The target is a CENP-V/GFA domain-containing protein from Chaetothyriales, possibly a single domain of it: MPSGSCFCGNIKVEYTGDPAMTALCHCADCRKISGGLYSYNIVVPSSNFTVSDGTPKEISKTADSGKTIINGFCPECGTTLYRYGDSFGGKDGMRIIKAGILDDVGVINSNKPGVELFAPERVKWVASVDGAAQKEAM

The starting design is a 70-residue minibinder: QKKSYKEILLEVIEILKEYGISDQMEQMYKRVKKIDNDKDLYYILMFMLKLYEDYNIEELKEIKRKYGLN

Predicted starting complex, target first:
Amino acid sequence: MPSGSCFCGNIKVEYTGDPAMTALCHCADCRKISGGLYSYNIVVPSSNFTVSDGTPKEISKTADSGKTIINGFCPECGTTLYRYGDSFGGKDGMRIIKAGILDDVGVINSNKPGVELFAPERVKWVASVDGAAQKEAM
Amino acid sequence: QKKSYKEILLEVIEILKEYGISDQMEQMYKRVKKIDNDKDLYYILMFMLKLYEDYNIEELKEIKRKYGLN
Repeated sequence: MPSGSCFCGNIKVEYTGDPAMTALCHCADCRKISGGLYSYNIVVPSSNFTVSDGTPKEISKTADSGKTIINGFCPECGTTLYRYGDSFGGKDGMRIIKAGILDDVGVINSNKPGVELFAPERVKWVASVDGAAQKEAM
Repeated sequence: QKKSYKEILLEVIEILKEYGISDQMEQMYKRVKKIDNDKDLYYILMFMLKLYEDYNIEELKEIKRKYGLN
């Protein structure tokens, strides 16, 4: 059962089953949320996702599409752990795990992204992922 | 004729595979076959349809219309 934690360790998450999707997102919001050049995402149904320790704080933002997106993060260290929103079935729909927080790099190595979202916004010196769908937007 | 969410989702994945959308569609097909939770299958289906709607694939538009999916 893959698991991960925030930077300070106060919040732990885990998921079961296989990912419904793995993706990089190159949009500006994902760069700001991650503090990196893109986000790396594992998407699972909410029923397969658990906050197993600690209490994340949630904050909403209106995405460029006009839909509400919720980010779950650690209020002590700021790490974003997961996302959900109206475009993904809301609270009962999908969970978008910021999968760089997973503790076992073997899980990350086994889950090469199948999709790159907002591909035209990819930082120009970052190579695309071979075999991944290259999408204009979400 | 009524189809289960699993059957519809597998059909969607086969269409996406035929269009060469991603090299992971065969793996996704195998993963979906193991899922028994209808609510999970519904949300995965709606997620997949939303994700690829900008490709304007007529077969996927037909699926959305035929089964009343938005």

The site includes strand residues Ala20, Met21, Val43, Pro45 and Met94 of the target, bordered by loops bearing Asp18, Phe88, Lys112 and Lys135. The binder meets it with its second and third helices and the loop preceding the second. All structures and binding outcomes described here are predictions, with no experimental measurements behind them. Each design is made from, and compared with, the best one so far, called the template. Substitutions are always in the binder.

## Design 1: positions 31, 40 and 47

Arg31Lys/Asp40Asn/Phe47Leu alters an arginine that meets target Asp18 and Pro19, an aspartate at target Pro45 and Ser47, and a ring set among target Met21, Val43, Phe88 and Met94. Computed binding goes down sharply, and no reliable pose emerges. Leucine may underfill the hydrophobic pocket, although the three effects cannot be separated.

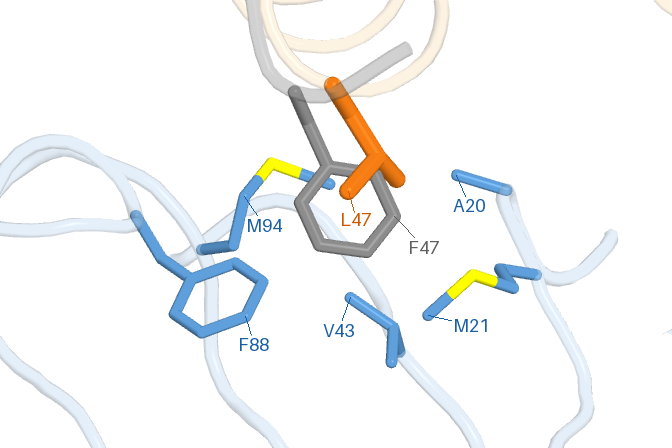
Phe47Leu beside target Met21, Val43, Phe88 and Met94, with the old side chain gray, the new one orange and target residues blue, as in all close-ups. Only one of the repeated predictions is pictured each time, with dashes for its possible hydrogen bonds; only those that persist from model to model count as bonds in the text.

## Design 2: positions 34 and 44

In Lys34His/Ile44Tyr, the lysine has no stable partner, while the isoleucine rests against target Ala20, Pro45 and Met94. The pair is expected to hurt binding. Tyr44 hydrogen-bonds to the Ala20 backbone but leaves Pro45 and Met94, and binder Met28 loses Ala20. With His34 still unengaged, a poor fit of the bulky tyrosine is the likelier cause.

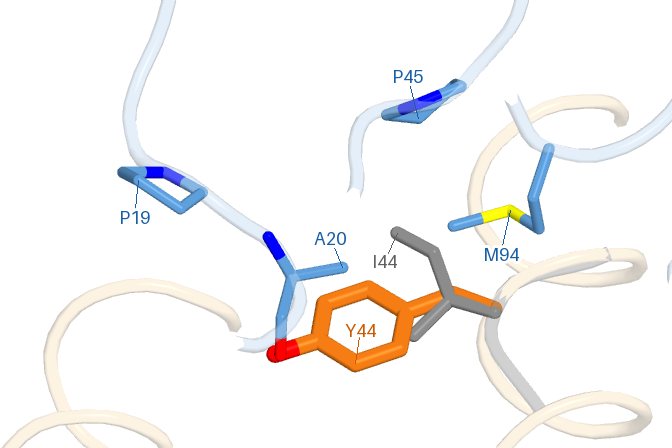
Ile44Tyr near target Ala20, Pro45 and Met94.

## Design 3: positions 22 and 31

Ser22Asp/Arg31Phe replaces residues that hydrogen-bond to the target backbone at Gly114 and Pro19, respectively. The result is a large predicted loss, with the binder's placement uncertain. Phenylalanine cannot reproduce arginine's side-chain hydrogen bond, and aspartate may be ill suited to nearby backbone carbonyls.

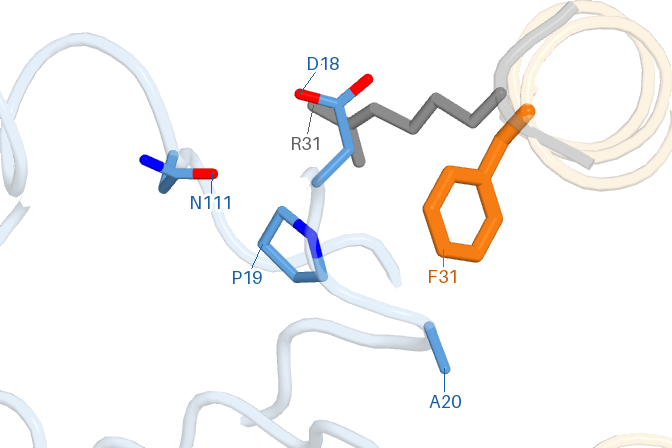
Arg31Phe near target Asp18, Pro19 and Ala20.

## Design 4: positions 21 and 31

Ile21Leu/Arg31Asn changes a loop residue grazing target Ala132 and Ala133, and the arginine beside target Asp18 and Pro19. This is predicted to boost binding, and the design becomes the template. Asn31 keeps only the Asp18 contact, and Leu21 stays peripheral. Binder Lys34 gains a salt bridge to Asp18, perhaps because the shorter neighbor leaves room. Binder Gln24 gains a hydrogen bond to target Gly131, while binder Ser22 and Asp23 lose polar contacts.

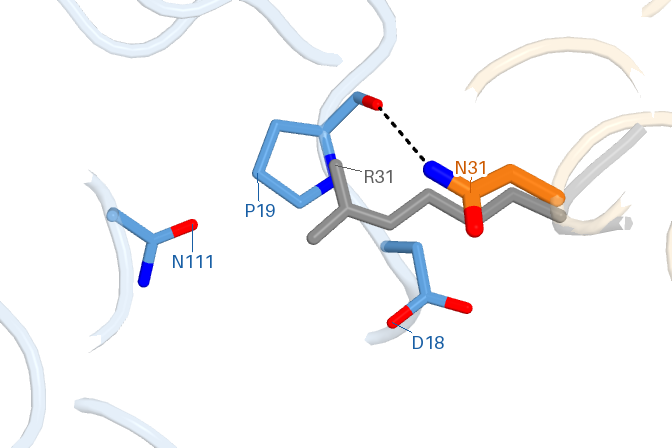
Arg31Asn near target Asp18 and Pro19.

## Design 5: positions 28 and 43

Met28Lys/Tyr43Ile acts on a methionine touching target Ala20 and a tyrosine lying along target Gly89, Asp92 and Gly93. It is predicted to destabilize the complex severely. Lys28 hydrogen-bonds to the Ala20 backbone, but Ile43 reaches only Gly93 and Met94, and binder Phe47 loses target Val43. A branched side chain probably covers this glycine-rich loop less well than a flat ring.

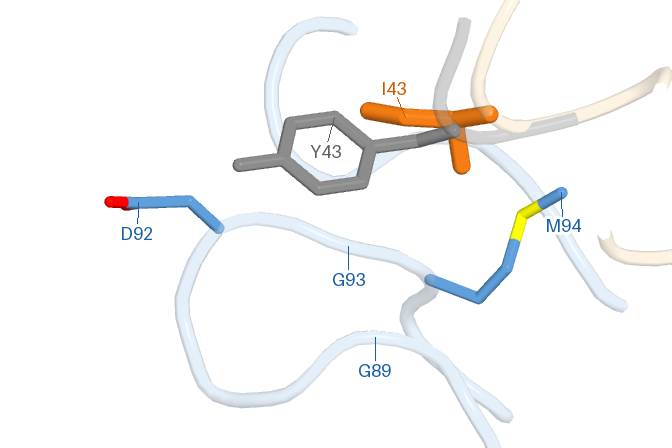
Tyr43Ile near target Gly89, Asp92, Gly93 and Met94.

## Design 6: positions 37, 39 and 40

Asn37Arg/Lys39Ser/Asp40Glu combines changes to two marginal contacts, with target Ser47 and Asp92 respectively, and to the aspartate hydrogen-bonded to Ser47. Computed binding falls steeply, and the model settles on no dependable arrangement. The longer glutamate may overshoot Ser47, though the other substitutions could contribute.

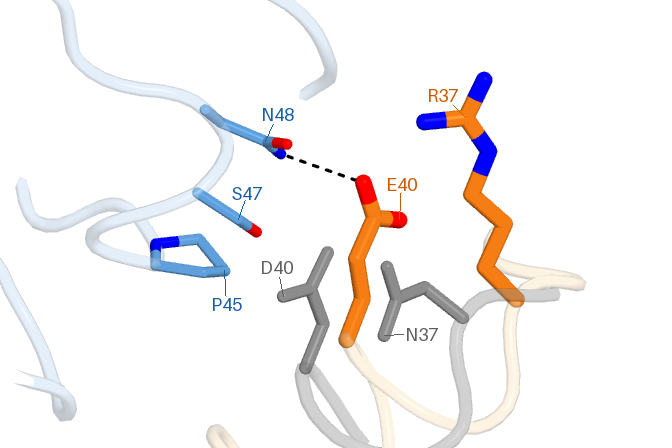
Asp40Glu and Asn37Arg near target Pro45, Ser47 and Asn48.

## Design 7: positions 50 and 54

Lys50Thr/Asp54Val replaces a lysine that brushes target Ser87 and an aspartate salt-bridged to target Lys135. These changes are expected to hurt binding greatly, leaving the pose unresolved. Valine cannot pair with lysine, and two β-branched residues may also weaken the third helix.

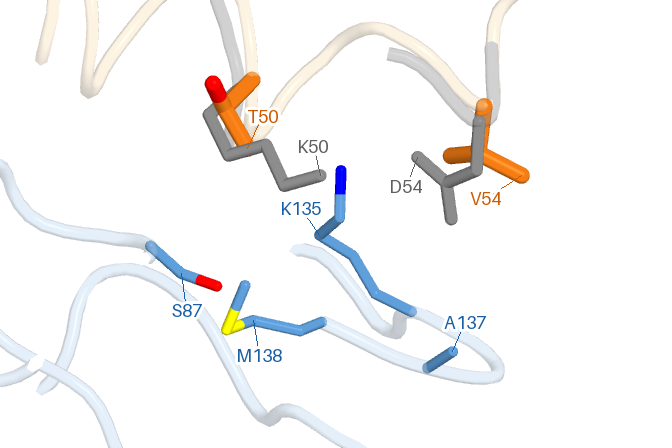
Asp54Val and Lys50Thr near target Ser87 and Lys135.

## Design 8: positions 31, 43 and 47

Asn31Ile/Tyr43Asp/Phe47Arg alters the contact with target Asp18, the ring on the target's Gly89–Gly93 loop and the ring beside target Met21 and Phe88. A large predicted loss follows, without a trustworthy pose. Plausibly, Arg47 would bury a charge among hydrophobic residues, while Asp43 would face the like charge of target Asp92.

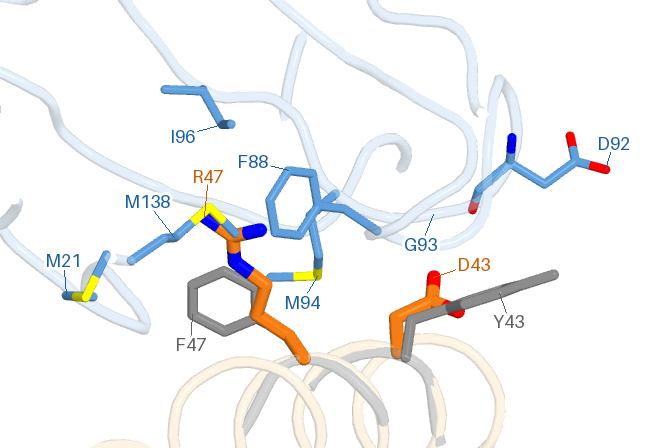
Phe47Arg and Tyr43Asp, superimposed on the template's pose, near target Met21, Phe88, Asp92 and Met94.

## Design 9: positions 34 and 44

Lys34Arg/Ile44Glu changes the lysine now paired with target Asp18 and the isoleucine against target Ala20, Pro45 and Met94. It is predicted to diminish binding drastically, and the docking is uncertain. Since arginine retains the positive charge, suspicion falls on placing glutamate against a nonpolar patch.

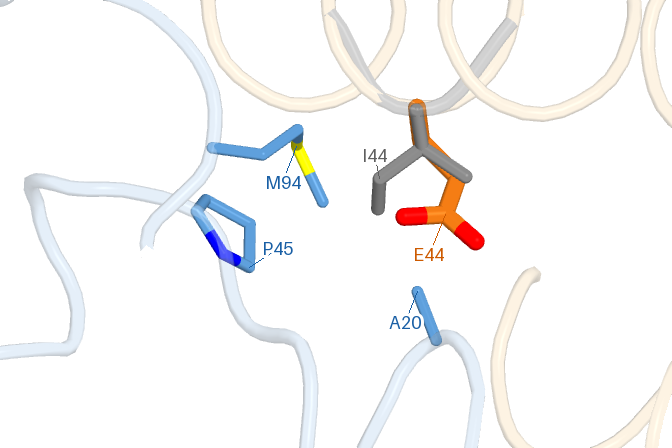
Ile44Glu, superimposed on the template's pose, near target Ala20, Pro45 and Met94.

## Design 10: positions 31, 37 and 55

In Asn31Gln/Asn37Gln/Tyr55Leu, the first asparagine touches target Asp18, while the second and the tyrosine only skim target Ser47 and Lys135, respectively. Computed binding goes down by a wide margin. Both glutamines preserve the old contacts, Leu55 disengages, and binder Ile44 loses target Ala20. These modest shifts do not explain so large a drop.

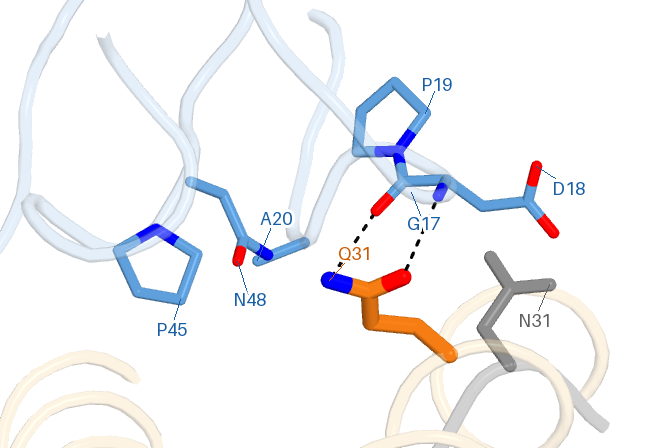
Asn31Gln near target Asp18, Pro19 and Ala20.

## Design 11: positions 24, 47 and 50

Gln24Gly/Phe47Val/Lys50Ser shortens a glutamine hydrogen-bonded to the target backbone at Gly114 and Gly131, the phenylalanine in the hydrophobic pocket, and the lysine near target Ser87. The complex is predicted to be strongly destabilized. Gly24 and Ser50 find no lasting partners, and Val47 retains only target Phe88. New hydrogen bonds from binder residues 21–23 apparently cannot offset the emptier pocket and lost glutamine.

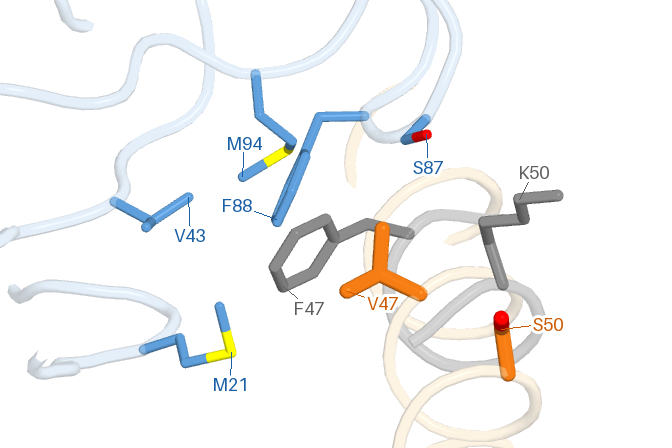
Phe47Val and Lys50Ser near target Met21, Val43, Ser87, Phe88 and Met94.

## Design 12: positions 40 and 43

Asp40Asn/Tyr43Thr alters the aspartate at target Pro45 and Ser47 and the tyrosine over target Gly89, Asp92 and Gly93. The predicted loss is large, and no convincing complex forms. Asparagine preserves size and can still hydrogen-bond, so removal of the ring is the more probable cause.

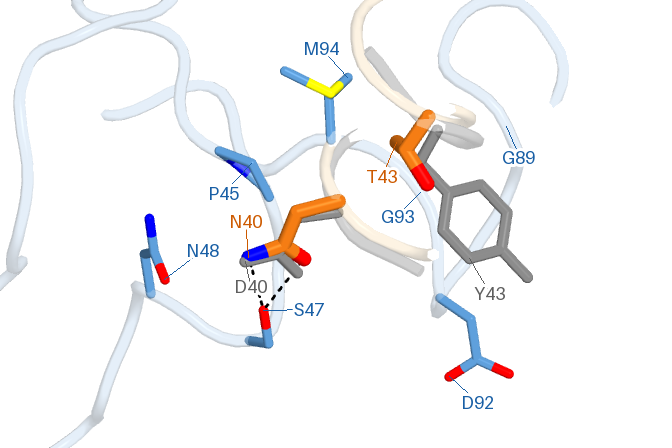
Tyr43Thr and Asp40Asn near target Pro45, Ser47, Gly89, Asp92 and Gly93.

## Design 13: positions 40, 48 and 50

Asp40Asn/Met48Tyr/Lys50Glu changes the same aspartate, a methionine with no consistent target contact, and the lysine at the edge of target Ser87. The combination is expected to help binding and is carried forward as the template.

Asn40 keeps its contacts and adds a hydrogen bond to target Asn48, while Tyr48 bonds to the backbone of target Ala20. Glu50 forms a salt bridge with target Lys67 and hydrogen bonds with target Ser87 and the Phe88 backbone, suggesting that an acid suits this corner. Credit cannot be divided, but Asp40Asn now looks an unlikely culprit in designs 1 and 12.

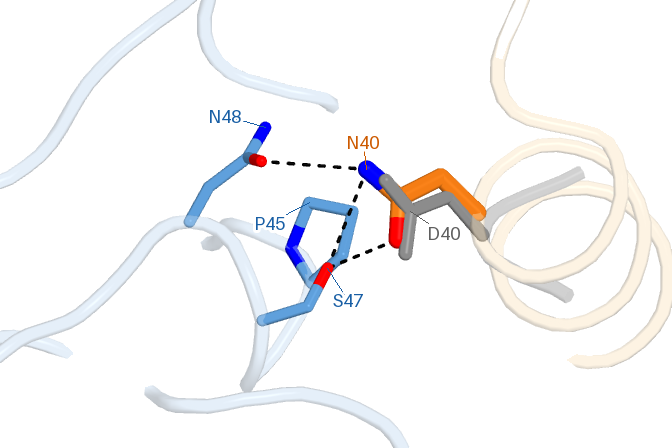
Asp40Asn near target Pro45, Ser47 and Asn48.

## Design 14: positions 28 and 52

Met28Lys/Tyr52Phe replaces the methionine on target Ala20 and a tyrosine in light contact with target Val115 and Lys135. Computed binding goes up, making this the new template. Lys28 hydrogen-bonds to the backbone of target Pro19, Phe52 remains peripheral, and binder Tyr48 settles against target Ala20 and Met21, possibly using room the methionine vacated. Because Lys28 is tolerated here, Tyr43Ile becomes the stronger suspect in design 5, though the background differs.

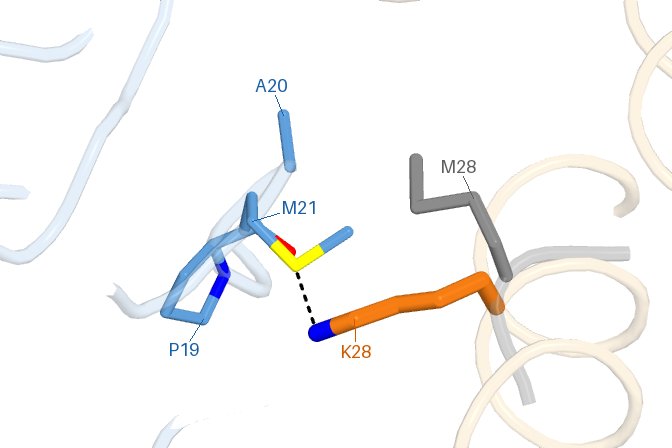
Met28Lys near target Pro19, Ala20 and Met21.

## Design 15: positions 47, 50 and 51

Phe47His/Glu50Ala/Leu51Ile alters the pocket ring, the glutamate paired with target Lys67, and a leucine touching target Met21, Phe88, Val115 and Lys135. It is predicted to diminish binding greatly, with no well-defined pose. Histidine is probably too polar for the pocket, alanine forfeits the salt bridge, and isoleucine may fit differently from leucine.

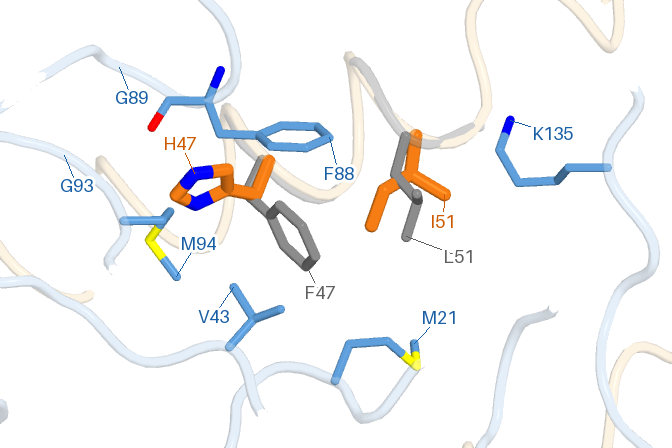
Leu51Ile and Phe47His, superimposed on the template's pose, near target Met21, Val43, Phe88, Met94 and Lys135.

## Design 16: positions 52 and 54

Phe52Tyr/Asp54Asn restores a hydroxyl to the ring bordering target Val115 and Ala133, and neutralizes the aspartate paired with target Lys135. Computed binding drops substantially. Tyr52 stays marginal, Asn54 merely grazes target Met138, and binder Leu21 and Tyr55 lose hydrogen bonds to the target backbone at Ala133 and Gln134. As in design 7, the missing salt bridge is a likely cause.

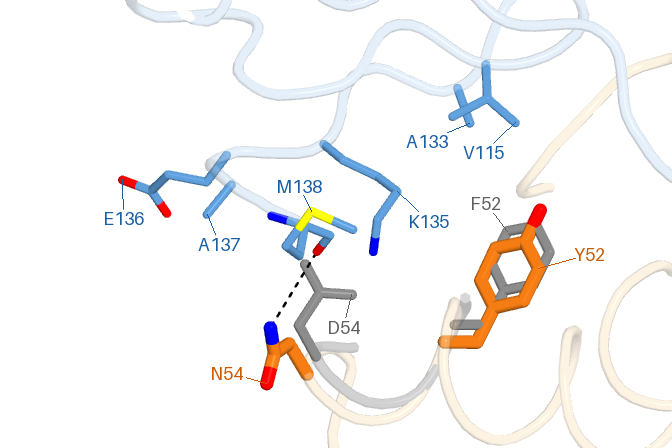
Asp54Asn and Phe52Tyr near target Val115, Ala133, Lys135 and Met138.

## Design 17: positions 23, 40 and 47

Asp23Tyr/Asn40Leu/Phe47Ile replaces an aspartate that engages target Lys112 and Gly131 in this template, the asparagine bonded to target Ser47 and Asn48, and the pocket phenylalanine. The changes are expected to hurt binding badly, and the binder cannot be placed reliably. A lost salt bridge, lost hydrogen bonds and a smaller pocket residue could all contribute.

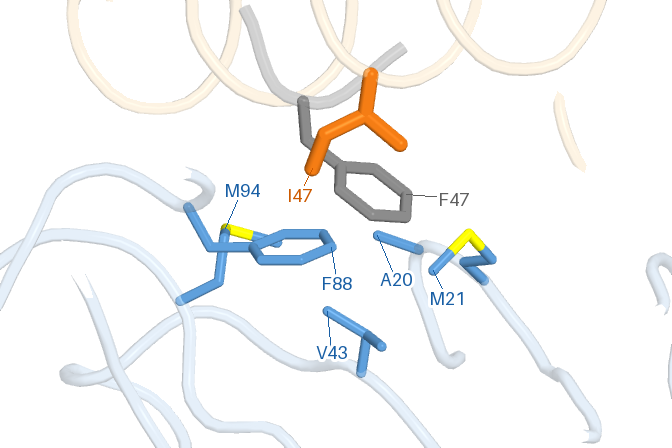
Phe47Ile near target Ala20, Met21, Val43, Phe88 and Met94.

## What the predictions favor

Design 14 is the best overall, with a confidently modelled interface and a large predicted gain over the start. It carries Ile21Leu/Met28Lys/Arg31Asn/Asp40Asn/Met48Tyr/Lys50Glu/Tyr52Phe.

Its sequence is: QKKSYKEILLEVIEILKEYGLSDQMEQKYKNVKKIDNDKNLYYILMFYLELFEDYNIEELKEIKRKYGLN

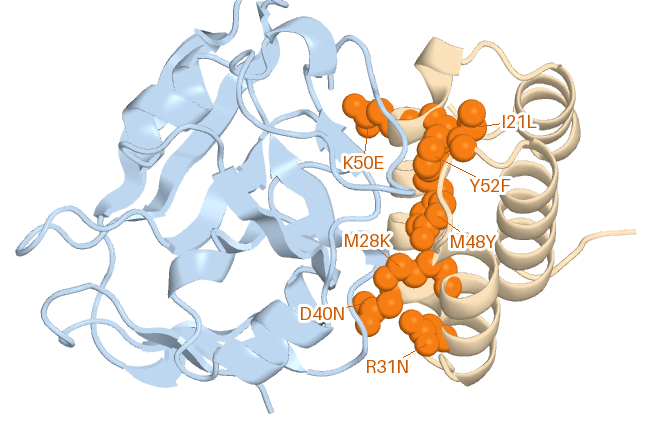
The final complex, with the target pale blue, the binder pale orange and side chains that differ from the start as orange spheres.

Every design changes several residues, so preferences at single positions remain inferences. The predictions favor a hydrophobic core on the binder's third helix. Phe47 fills the pocket around target Met21, Val43, Phe88 and Met94, flanked by the aliphatic Ile44 and Leu51. Tyr43 covers the target's glycine-rich loop, and Tyr48 offers both packing and a hydrogen bond at target Ala20.

Around this core, they favor complementary charges: binder Glu50, Asp54 and Asp23 face target Lys67, Lys135 and Lys112, respectively, and binder Lys34 faces target Asp18. Compact polar residues suit binder positions 31 and 40, while binder Gln24 and Lys28 supply hydrogen bonds to the target backbone.

The changes to avoid, judging by the predicted losses they accompany, are smaller, polar or charged replacements for Phe47, removal of the ring at 43, a bulky or acidic residue at 44, and loss of the negative charge at 54.